# An antibody Fv against bacteriohemerythrin

The starting design was an antibody Fv modelled against a mostly helical face of an archaeal bacteriohemerythrin. All structures and binding effects described here are computed estimates that experiments would have to confirm.

Target sequence: MSVRIVEIDEQHKGWLELVNYLYHSMRDGRSQEALALALKEMVDYSNNHFATEERLMKKYHYPHLELHRNEHESFRAKVRGYVENYNKENMVLAMDVVQFMSTWILNHIRTVDKGYSNYLIDKGIIRR

Starting design: VH: EVQLVESGPGLVKPSETLSLTCTVSRFSVSDYGWTWIRQPPGKGLEWIGGISRDGDTLYSSWAKSRVTISVDTSKNQFSLKLSSVTAADTAVYYCARDGDYYDLFGDAIDLWGQGTLVTVSS VL: DIQMTQSPSSLSASVGDRVTITCQSIKSVSLKLLGWYQQKPGKAPKLLIYEASRLQSGVPSRFSGSGSGTDFTLTISSLQPEDFATYYCAGYFIFERTATFGQGTKVEIK

In silico complex, binder last:
Amino acid sequence: MSVRIVEIDEQHKGWLELVNYLYHSMRDGRSQEALALALKEMVDYSNNHFATEERLMKKYHYPHLELHRNEHESFRAKVRGYVENYNKENMVLAMDVVQFMSTWILNHIRTVDKGYSNYLIDKGIIRR
Amino acid sequence: EVQLVESGPGLVKPSETLSLTCTVSRFSVSDYGWTWIRQPPGKGLEWIGGISRDGDTLYSSWAKSRVTISVDTSKNQFSLKLSSVTAADTAVYYCARDGDYYDLFGDAIDLWGQGTLVTVSS
Amino acid sequence: DIQMTQSPSSLSASVGDRVTITCQSIKSVSLKLLGWYQQKPGKAPKLLIYEASRLQSGVPSRFSGSGSGTDFTLTISSLQPEDFATYYCAGYFIFERTATFGQGTKVEIK
């Protein structure tokens, strides 16, 4: 699942660690405590990760930076929905959050690899 | 009953590679994450890095350029290689098990070897 | 690397005393992933507390942990003779993909 950019690859691994934390806490019967901690960490982690990606894309003049920012904002909107429902004591299922986080990051890694990483290869900035 | 045993040379010359092996008993090395920690004489504990069940490695920032951690499932062992050593690398080296099911290192290191002193000297 | 600072660096106490050790991090520790370890001279460390407040199996209930974010505390409610040792915190930082030990706190007999 590498996009051949060490800093981004490490942050994708940390994202998966967060997903694993929530998944296994749910199976241990701790899903509501873990959900609160995971939602908080999702907001903080994703903002930091997206800032890293956007900083690198801007640094190397990636032509599709704004399309990537739109994908990041779509993620933020979904997370805000989970947080709002959680804070209003509406039902938020931990498995729905796990499924969302898992599916989103896998598609995101492919998008970064096909778009940004290939752009950097074509520019001779990173190796294949 | 000793379940993790560090082994390797106790003396390493400057600029050479420090190589240690941890032999695991009573557990499969493939069922857990594993870490290396060191302690210079008279000083505190220093996390070096670890390896997850899936073979994913993590290293402290000072270790990234010099350290390799690997697993040998056929021998039920995991290992540390630290290149280009200096006197500052003199320490007791511990191998340890990460008991955290989530592959989250540092907060749940629940099984430790006895430690082995490695001295870096001419 | 991320600095974790323990306070105090050393202390003297009598059997029966309540002992409090703090661990402070410059960055927030992820998901309360902070452990406390005990080390006696010539021995390997031993895990006491994980996930900031969860007691490891076989550890006496006089040990407790609390805190979140940047500030964590280990408490020994009534110090026993076998508790004279050096104590370390260690935190995991998901974004940085790294762990760090505090510098240690030596608890000595008064």

Numbering runs sequentially along each chain, without an antibody numbering scheme. Binder residues are marked VH or VL.

CDR-L3 supplied much of the starting interface. VL F95 lay against target Q11, Y45, N48 and H49, and VL I94 against target G14 and Y45. VL R97 formed salt bridges with target E10 and E17, and VL Y92 hydrogen-bonded to that same E17. In CDR-L1, VL L31 nestled among target L18, Y21, L37 and E41, while CDR-H3 reached target Y21, H24 and S25 through VH Y102. Each mutant was built on the running best and compared with it.

## The surface around target Y21

The predicted outcome of VH Y102A with VL E51Y was a large loss of binding. The tyrosine had rested on target Y21 and H24 and hydrogen-bonded to S25, while the glutamate had paired with target R30. Alanine offers neither ring nor hydroxyl, and tyrosine cannot form a salt bridge. The mutant could not be placed reliably on the target, so either loss might have been responsible.

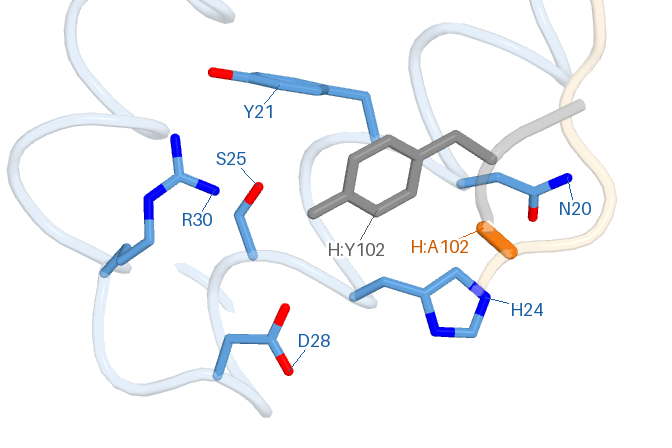
VH Y102A, overlaid on the earlier pose near target Y21, H24 and S25, with the old side chain gray, the new one orange and target residues blue. Here and below, any dashes link polar atoms that lie close in one sampled model; some don't hold up in repeat predictions, and the text doesn't count them.

VH Y102L with VL L31M, compared with the running best, was predicted to reduce affinity sharply, and gave no dependable pose. Leucine kept some bulk at VH 102 but lacked a flat ring and a hydrogen-bonding group. Methionine, longer and more flexible than leucine, may have fitted less snugly between target L18, Y21 and L37.

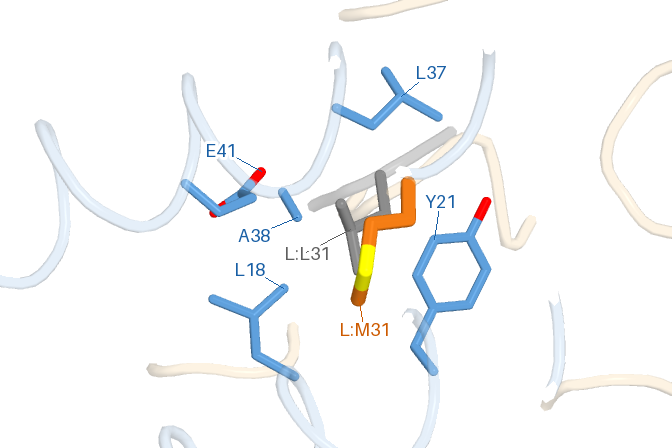
VL L31M beside target L18, Y21, L37, A38 and E41.

## CDR-L3 and the helices bearing target E10 and Y45

When VH Y101R and VL R97W were introduced, modelled binding weakened greatly and the docking became uncertain. VH Y101 had only grazed target H24, whereas VL R97 had bridged target E10 and E17. Replacing that positive charge with a bulky neutral ring seemed the likelier cause.

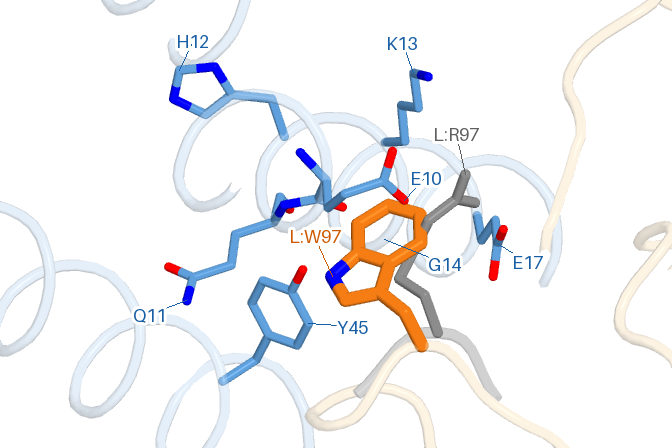
VL R97W, overlaid on the earlier pose near target E10, K13 and E17.

VH Y101S with VL F95Q appeared to impair predicted binding severely, leaving no trustworthy placement. The first edit removed only a marginal contact. The second put a flexible polar amide where a ring had covered target Q11, Y45, N48 and H49, probably sacrificing nonpolar contact.

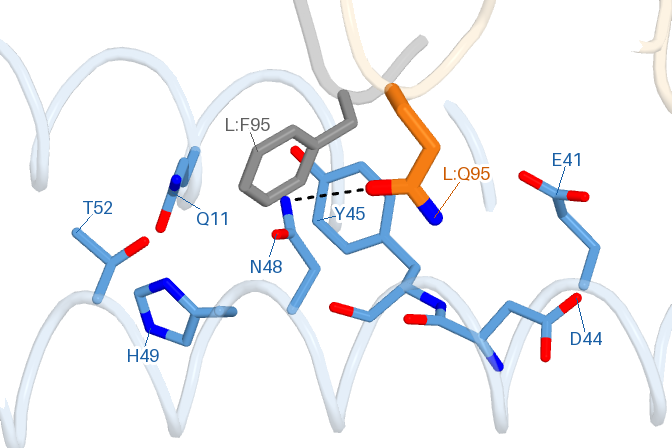
VL F95Q among target Q11, Y45, N48 and H49.

With VH D56Q and VL F95V, computed binding fell steeply, and again no pose was convincing. Glutamine gave up the aspartate's salt bridge to target K13. Valine was nonpolar like phenylalanine, but perhaps too short to span the same surface.

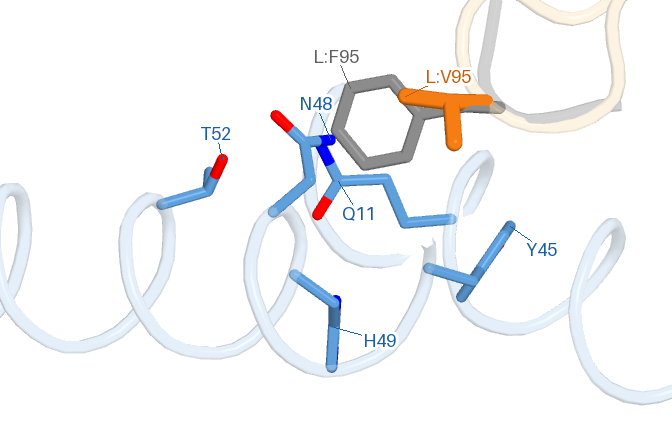
VL F95V near target Q11, Y45, N48 and H49.

## The flanks of CDR-H3

Carrying VH Y101K and VH D107R, the binder was predicted to engage the target more readily. Neither new side chain made a lasting target contact, and of the old pair only the tyrosine had even brushed target H24. The differences lay elsewhere. VH L104 gained contact with target Y21, VL I94 with target E17, and the backbone of VL L31 hydrogen-bonded to target E41. Meanwhile VL S30 lost its hydrogen bond to that glutamate, VL I94 left target Y45, and VL F95 left target N48.

Added positive charge or a change in loop shape might have helped, but the contacts did not explain the gain. Both edits were carried forward in the new running best.

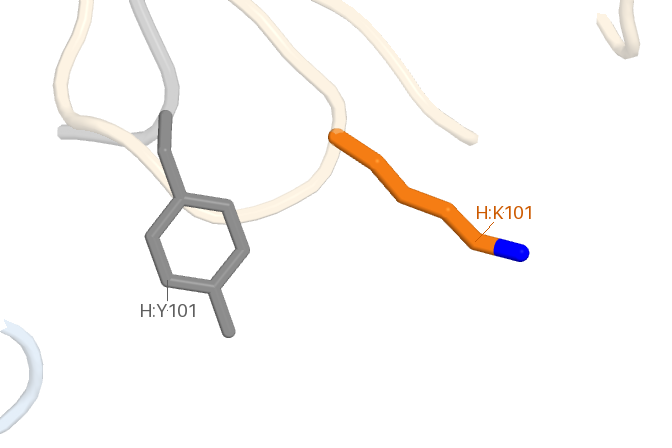
VH Y101K, with the old binder overlaid on the new pose and no target residue close enough to draw.

## The surface around target G14

The computed outcome of VL I94D with VL R97N was a large loss, with no reliable pose. In the running best, the isoleucine lay over target G14, E17 and L18. Aspartate would bring negative charge to a partly nonpolar spot beside a glutamate, while asparagine would remove the salt bridges to target E10 and E17. Both changes plausibly clashed with this acidic stretch of helix.

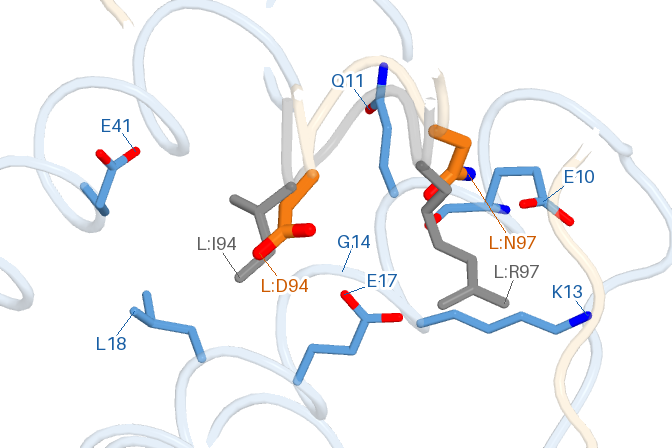
VL I94D and VL R97N, overlaid on the earlier pose near target E10, G14, E17 and L18.

VH Y102F with VL F95L was predicted to lower affinity far below that of the running best, and its position was unresolved. VH Y102 now only skimmed target H24, so losing its hydroxyl had no obvious cost. VL F95 had settled against target G14, W15 and Y45, where leucine might have been a poor substitute for a broad aromatic face.

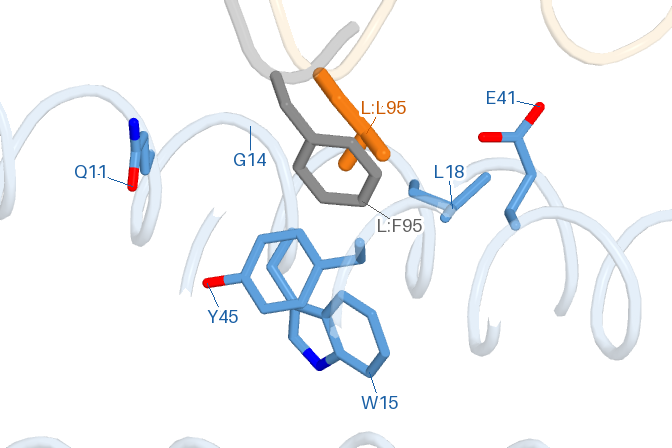
VL F95L near target G14, W15 and Y45.

When VL I94V and VL F95L were introduced together, predicted binding dropped heavily and no clear pose emerged. Both edits kept nonpolar character but trimmed neighboring side chains that covered target G14. Glycine leaves the helix surface exposed, so the binder may have needed to supply the bulk. VL F95L had now featured in large losses with different partners, which cast suspicion on it without isolating it.

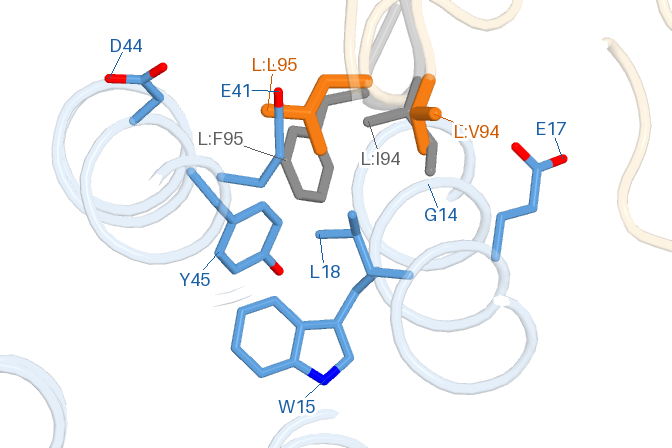
VL I94V and VL F95L near target G14, W15, L18 and Y45.

## CDR-L1 and target E41

VL S30N with VL R54G appeared to damage modelled binding badly, and the complex was poorly defined. The serine had scarcely reached target E41, and the arginine had sat close to the like-charged target R30, so the old contacts offered little explanation. Asparagine might have crowded CDR-L1, or glycine might have loosened CDR-L2.

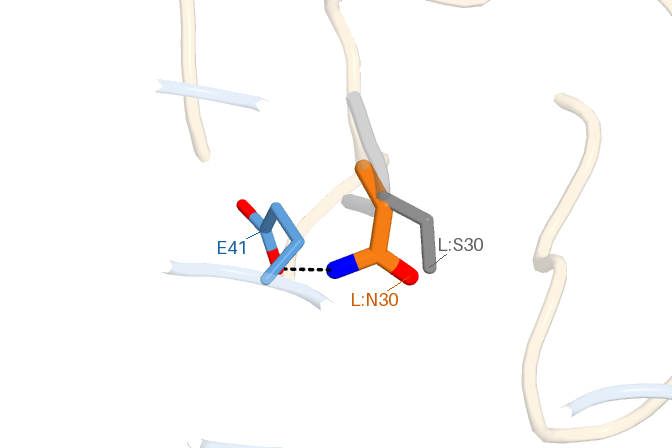
VL S30N beside target E41.

With VL V29I and VL Y92K, predicted binding weakened greatly, leaving no credible placement. The valine had made only glancing contact with target E41, and the tyrosine had hydrogen-bonded to target E17. Lysine could in principle pair with that glutamate, so charge did not explain the loss. Its reach may have been unsuitable, or the larger isoleucine may have disturbed CDR-L1.

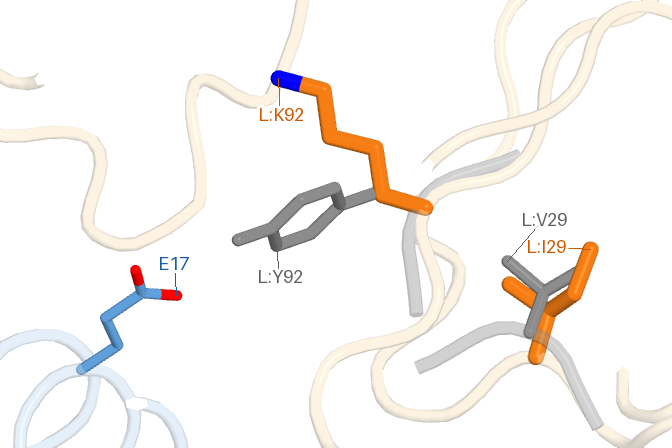
VL V29I and VL Y92K, overlaid on the earlier pose with target E17.

## Target E10, E17 and their neighbors

Bearing VL F95H and VL R97S, the binder was expected to bind far less readily and could not be docked with any certainty. Histidine offered a smaller, more polar ring to target G14, W15 and Y45. Serine had neither the length nor the charge to bridge target E10 and E17. The pair probably weakened packing and electrostatic attraction together.

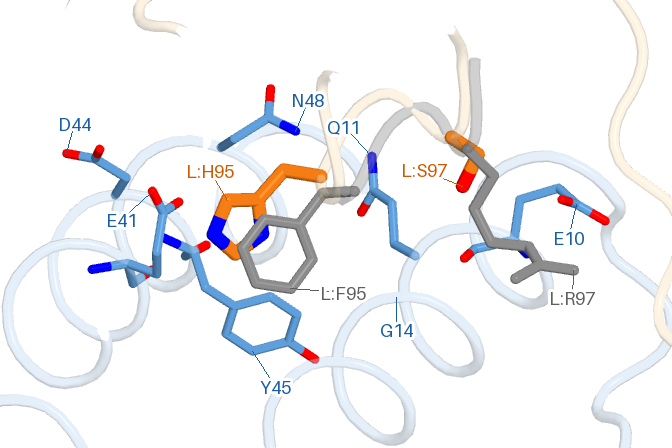
VL F95H and VL R97S, overlaid on the earlier pose near target E10, G14 and Y45.

The predicted outcome of VH Y102F with VL R97Y was another large loss without a settled pose. The first edit altered a residue with little target contact at this stage. The second could offer the target glutamates a hydrogen bond but no countercharge, a shortcoming shared by every replacement tried at VL 97.

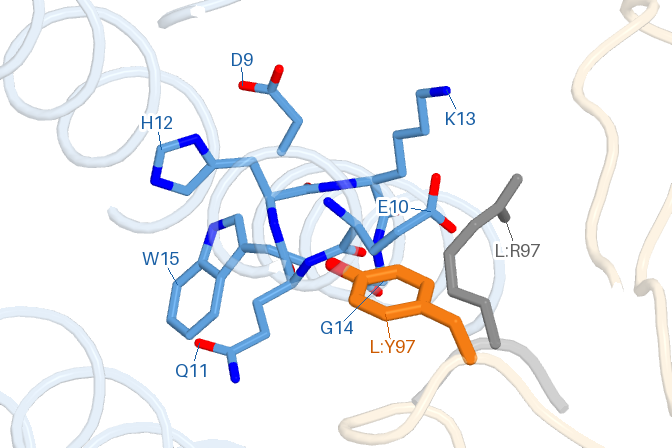
VL R97Y, overlaid on the earlier pose near target E10, K13 and G14.

VH L104V with VL Y92R, compared with the running best, was predicted to enhance affinity. Arginine turned the hydrogen bond to target E17 into a salt bridge. Valine kept the leucine's contact with target Y21 and added N20. VH Y102 also gained contact with target D28 and hydrogen bonds to D28 and R30, although VL I94 drew away from target E17 and VL F95 from target G14 and W15.

Arginine's longer reach and broad guanidinium group may have suited the glutamate better than lysine had, but their partner edits differed too. Both edits were kept in the new running best.

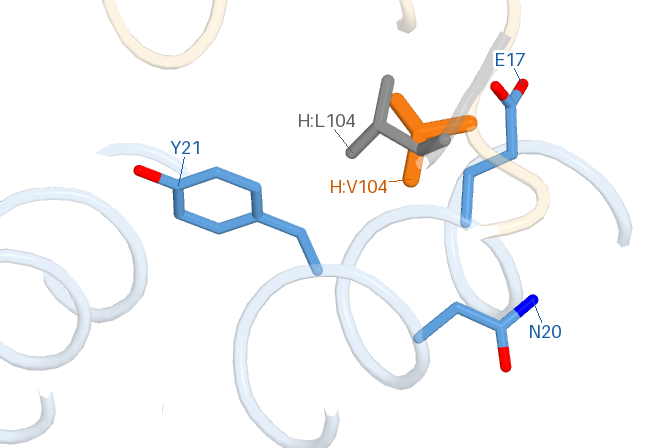
VH L104V beside target E17, N20 and Y21.

## Target R30 and the patch around Y45

When VH R107Y and VL F95Y were introduced, computed binding weakened greatly. At VH 107, the tyrosine removed a like-charge approach to target R30 and made no lasting contact. At VL 95, the ring kept its contact with target Y45 and N48, added Q11, and hydrogen-bonded to target Q11, T52 and the backbone of N48.

However, the pose shifted. VH Y102 lost its hydrogen bond to target R30, VH F105 left target E17, and VL L31 left target L37. Accommodating the new hydroxyl may have displaced the binder, so that local gains came at a greater cost elsewhere.

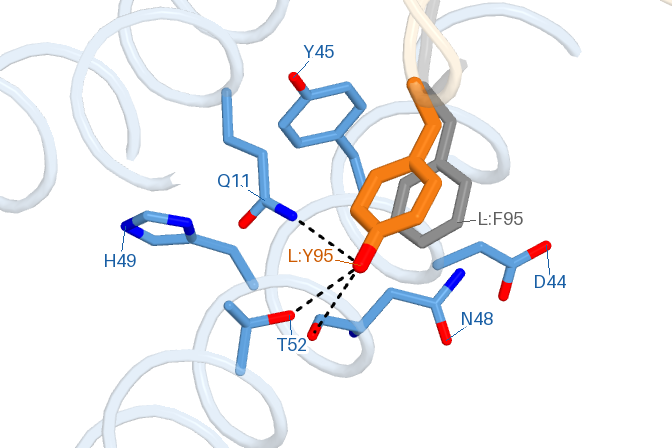
VL F95Y among target Q11, Y45, N48 and T52.

VL R54W with VL F95I appeared to impair predicted binding severely, and no pose could be trusted. VL R54 had by now lain against target R30 while forming a salt bridge with target E33. Tryptophan gave up that bridge and added bulk, while isoleucine removed the ring facing target Y45 and N48. Either could have mattered, though every mutant altering VL F95 had fared poorly.

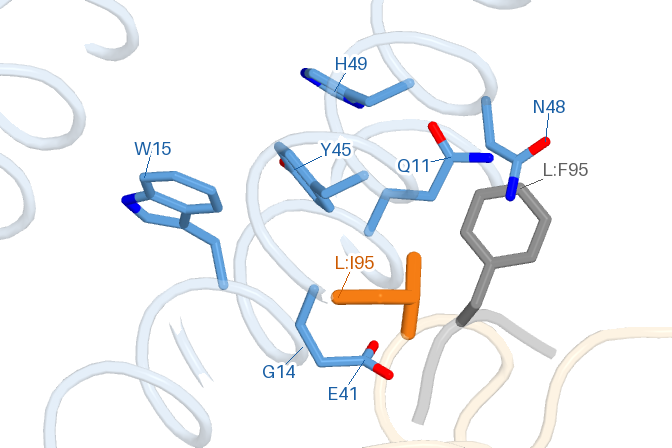
VL F95I near target Q11, Y45, N48 and H49.

With VH R107L and VL R54Q, predicted binding improved. Both arginines had been close to target R30, and neither replacement held a steady target contact. Relief of charge repulsion may have outweighed the lost salt bridge to target E33, although the earlier mutants showed that removing either arginine did not guarantee a gain.

VH V104 gained contact with target E17, and VL L31 with target A38. VH Y102 lost its packing against target D28 and its hydrogen bond to R30, and the VH F105 backbone lost a hydrogen bond to target E17. Both edits were retained.

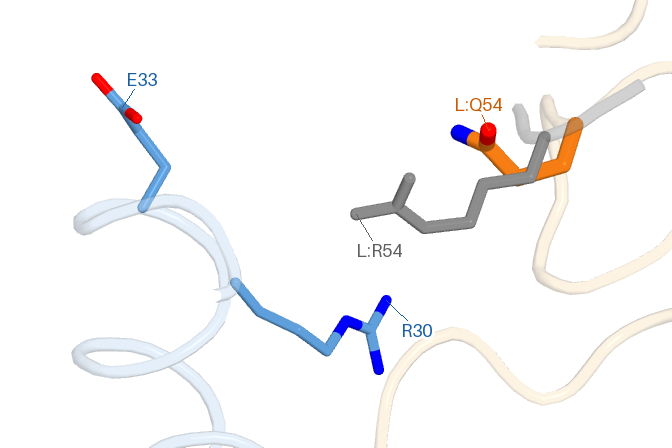
VL R54Q near target R30 and E33.

## The complex as a whole

That mutant was the best overall, with a confidently modelled interface and predicted binding far better than the start. Relative to the starting design, it carried VH Y101K, L104V and D107L, and VL R54Q and Y92R.

Final design: VH: EVQLVESGPGLVKPSETLSLTCTVSRFSVSDYGWTWIRQPPGKGLEWIGGISRDGDTLYSSWAKSRVTISVDTSKNQFSLKLSSVTAADTAVYYCARDGDKYDVFGLAIDLWGQGTLVTVSS VL: DIQMTQSPSSLSASVGDRVTITCQSIKSVSLKLLGWYQQKPGKAPKLLIYEASQLQSGVPSRFSGSGSGTDFTLTISSLQPEDFATYYCAGRFIFERTATFGQGTKVEIK

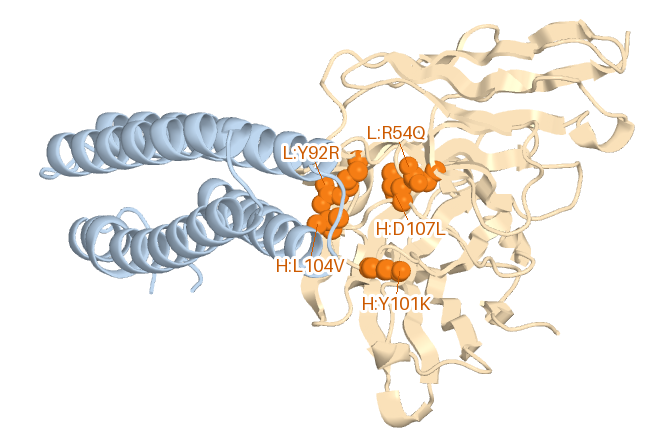
The whole final complex, with the target pale blue, the binder pale orange and side chains that differ from the start as orange spheres.

## What the target wants from a binder

The predictions favored positive charge facing target E10 and E17, supplied by VL R97 and VL R92. Next to these, they favored phenylalanine at VL 95 against target Q11, Y45, N48 and H49, and isoleucine at VL 94 over target G14, L18 and Y45.

Around target Y21, the favored arrangement used the nonpolar VL L31 and VH V104, together with VH Y102, whose ring met target Y21 and H24 and which hydrogen-bonded to D28. Near target R30, the predictions favored keeping the VL E51 salt bridge, with neutral glutamine at VL 54 and leucine at VH 107.

They argued against neutralizing VL 97, placing an acid at VL 94, or replacing VL F95 or VH Y102, even with close relatives. Because every edit was tested with a partner, these preferences remain inferences from pairs rather than established effects of single residues.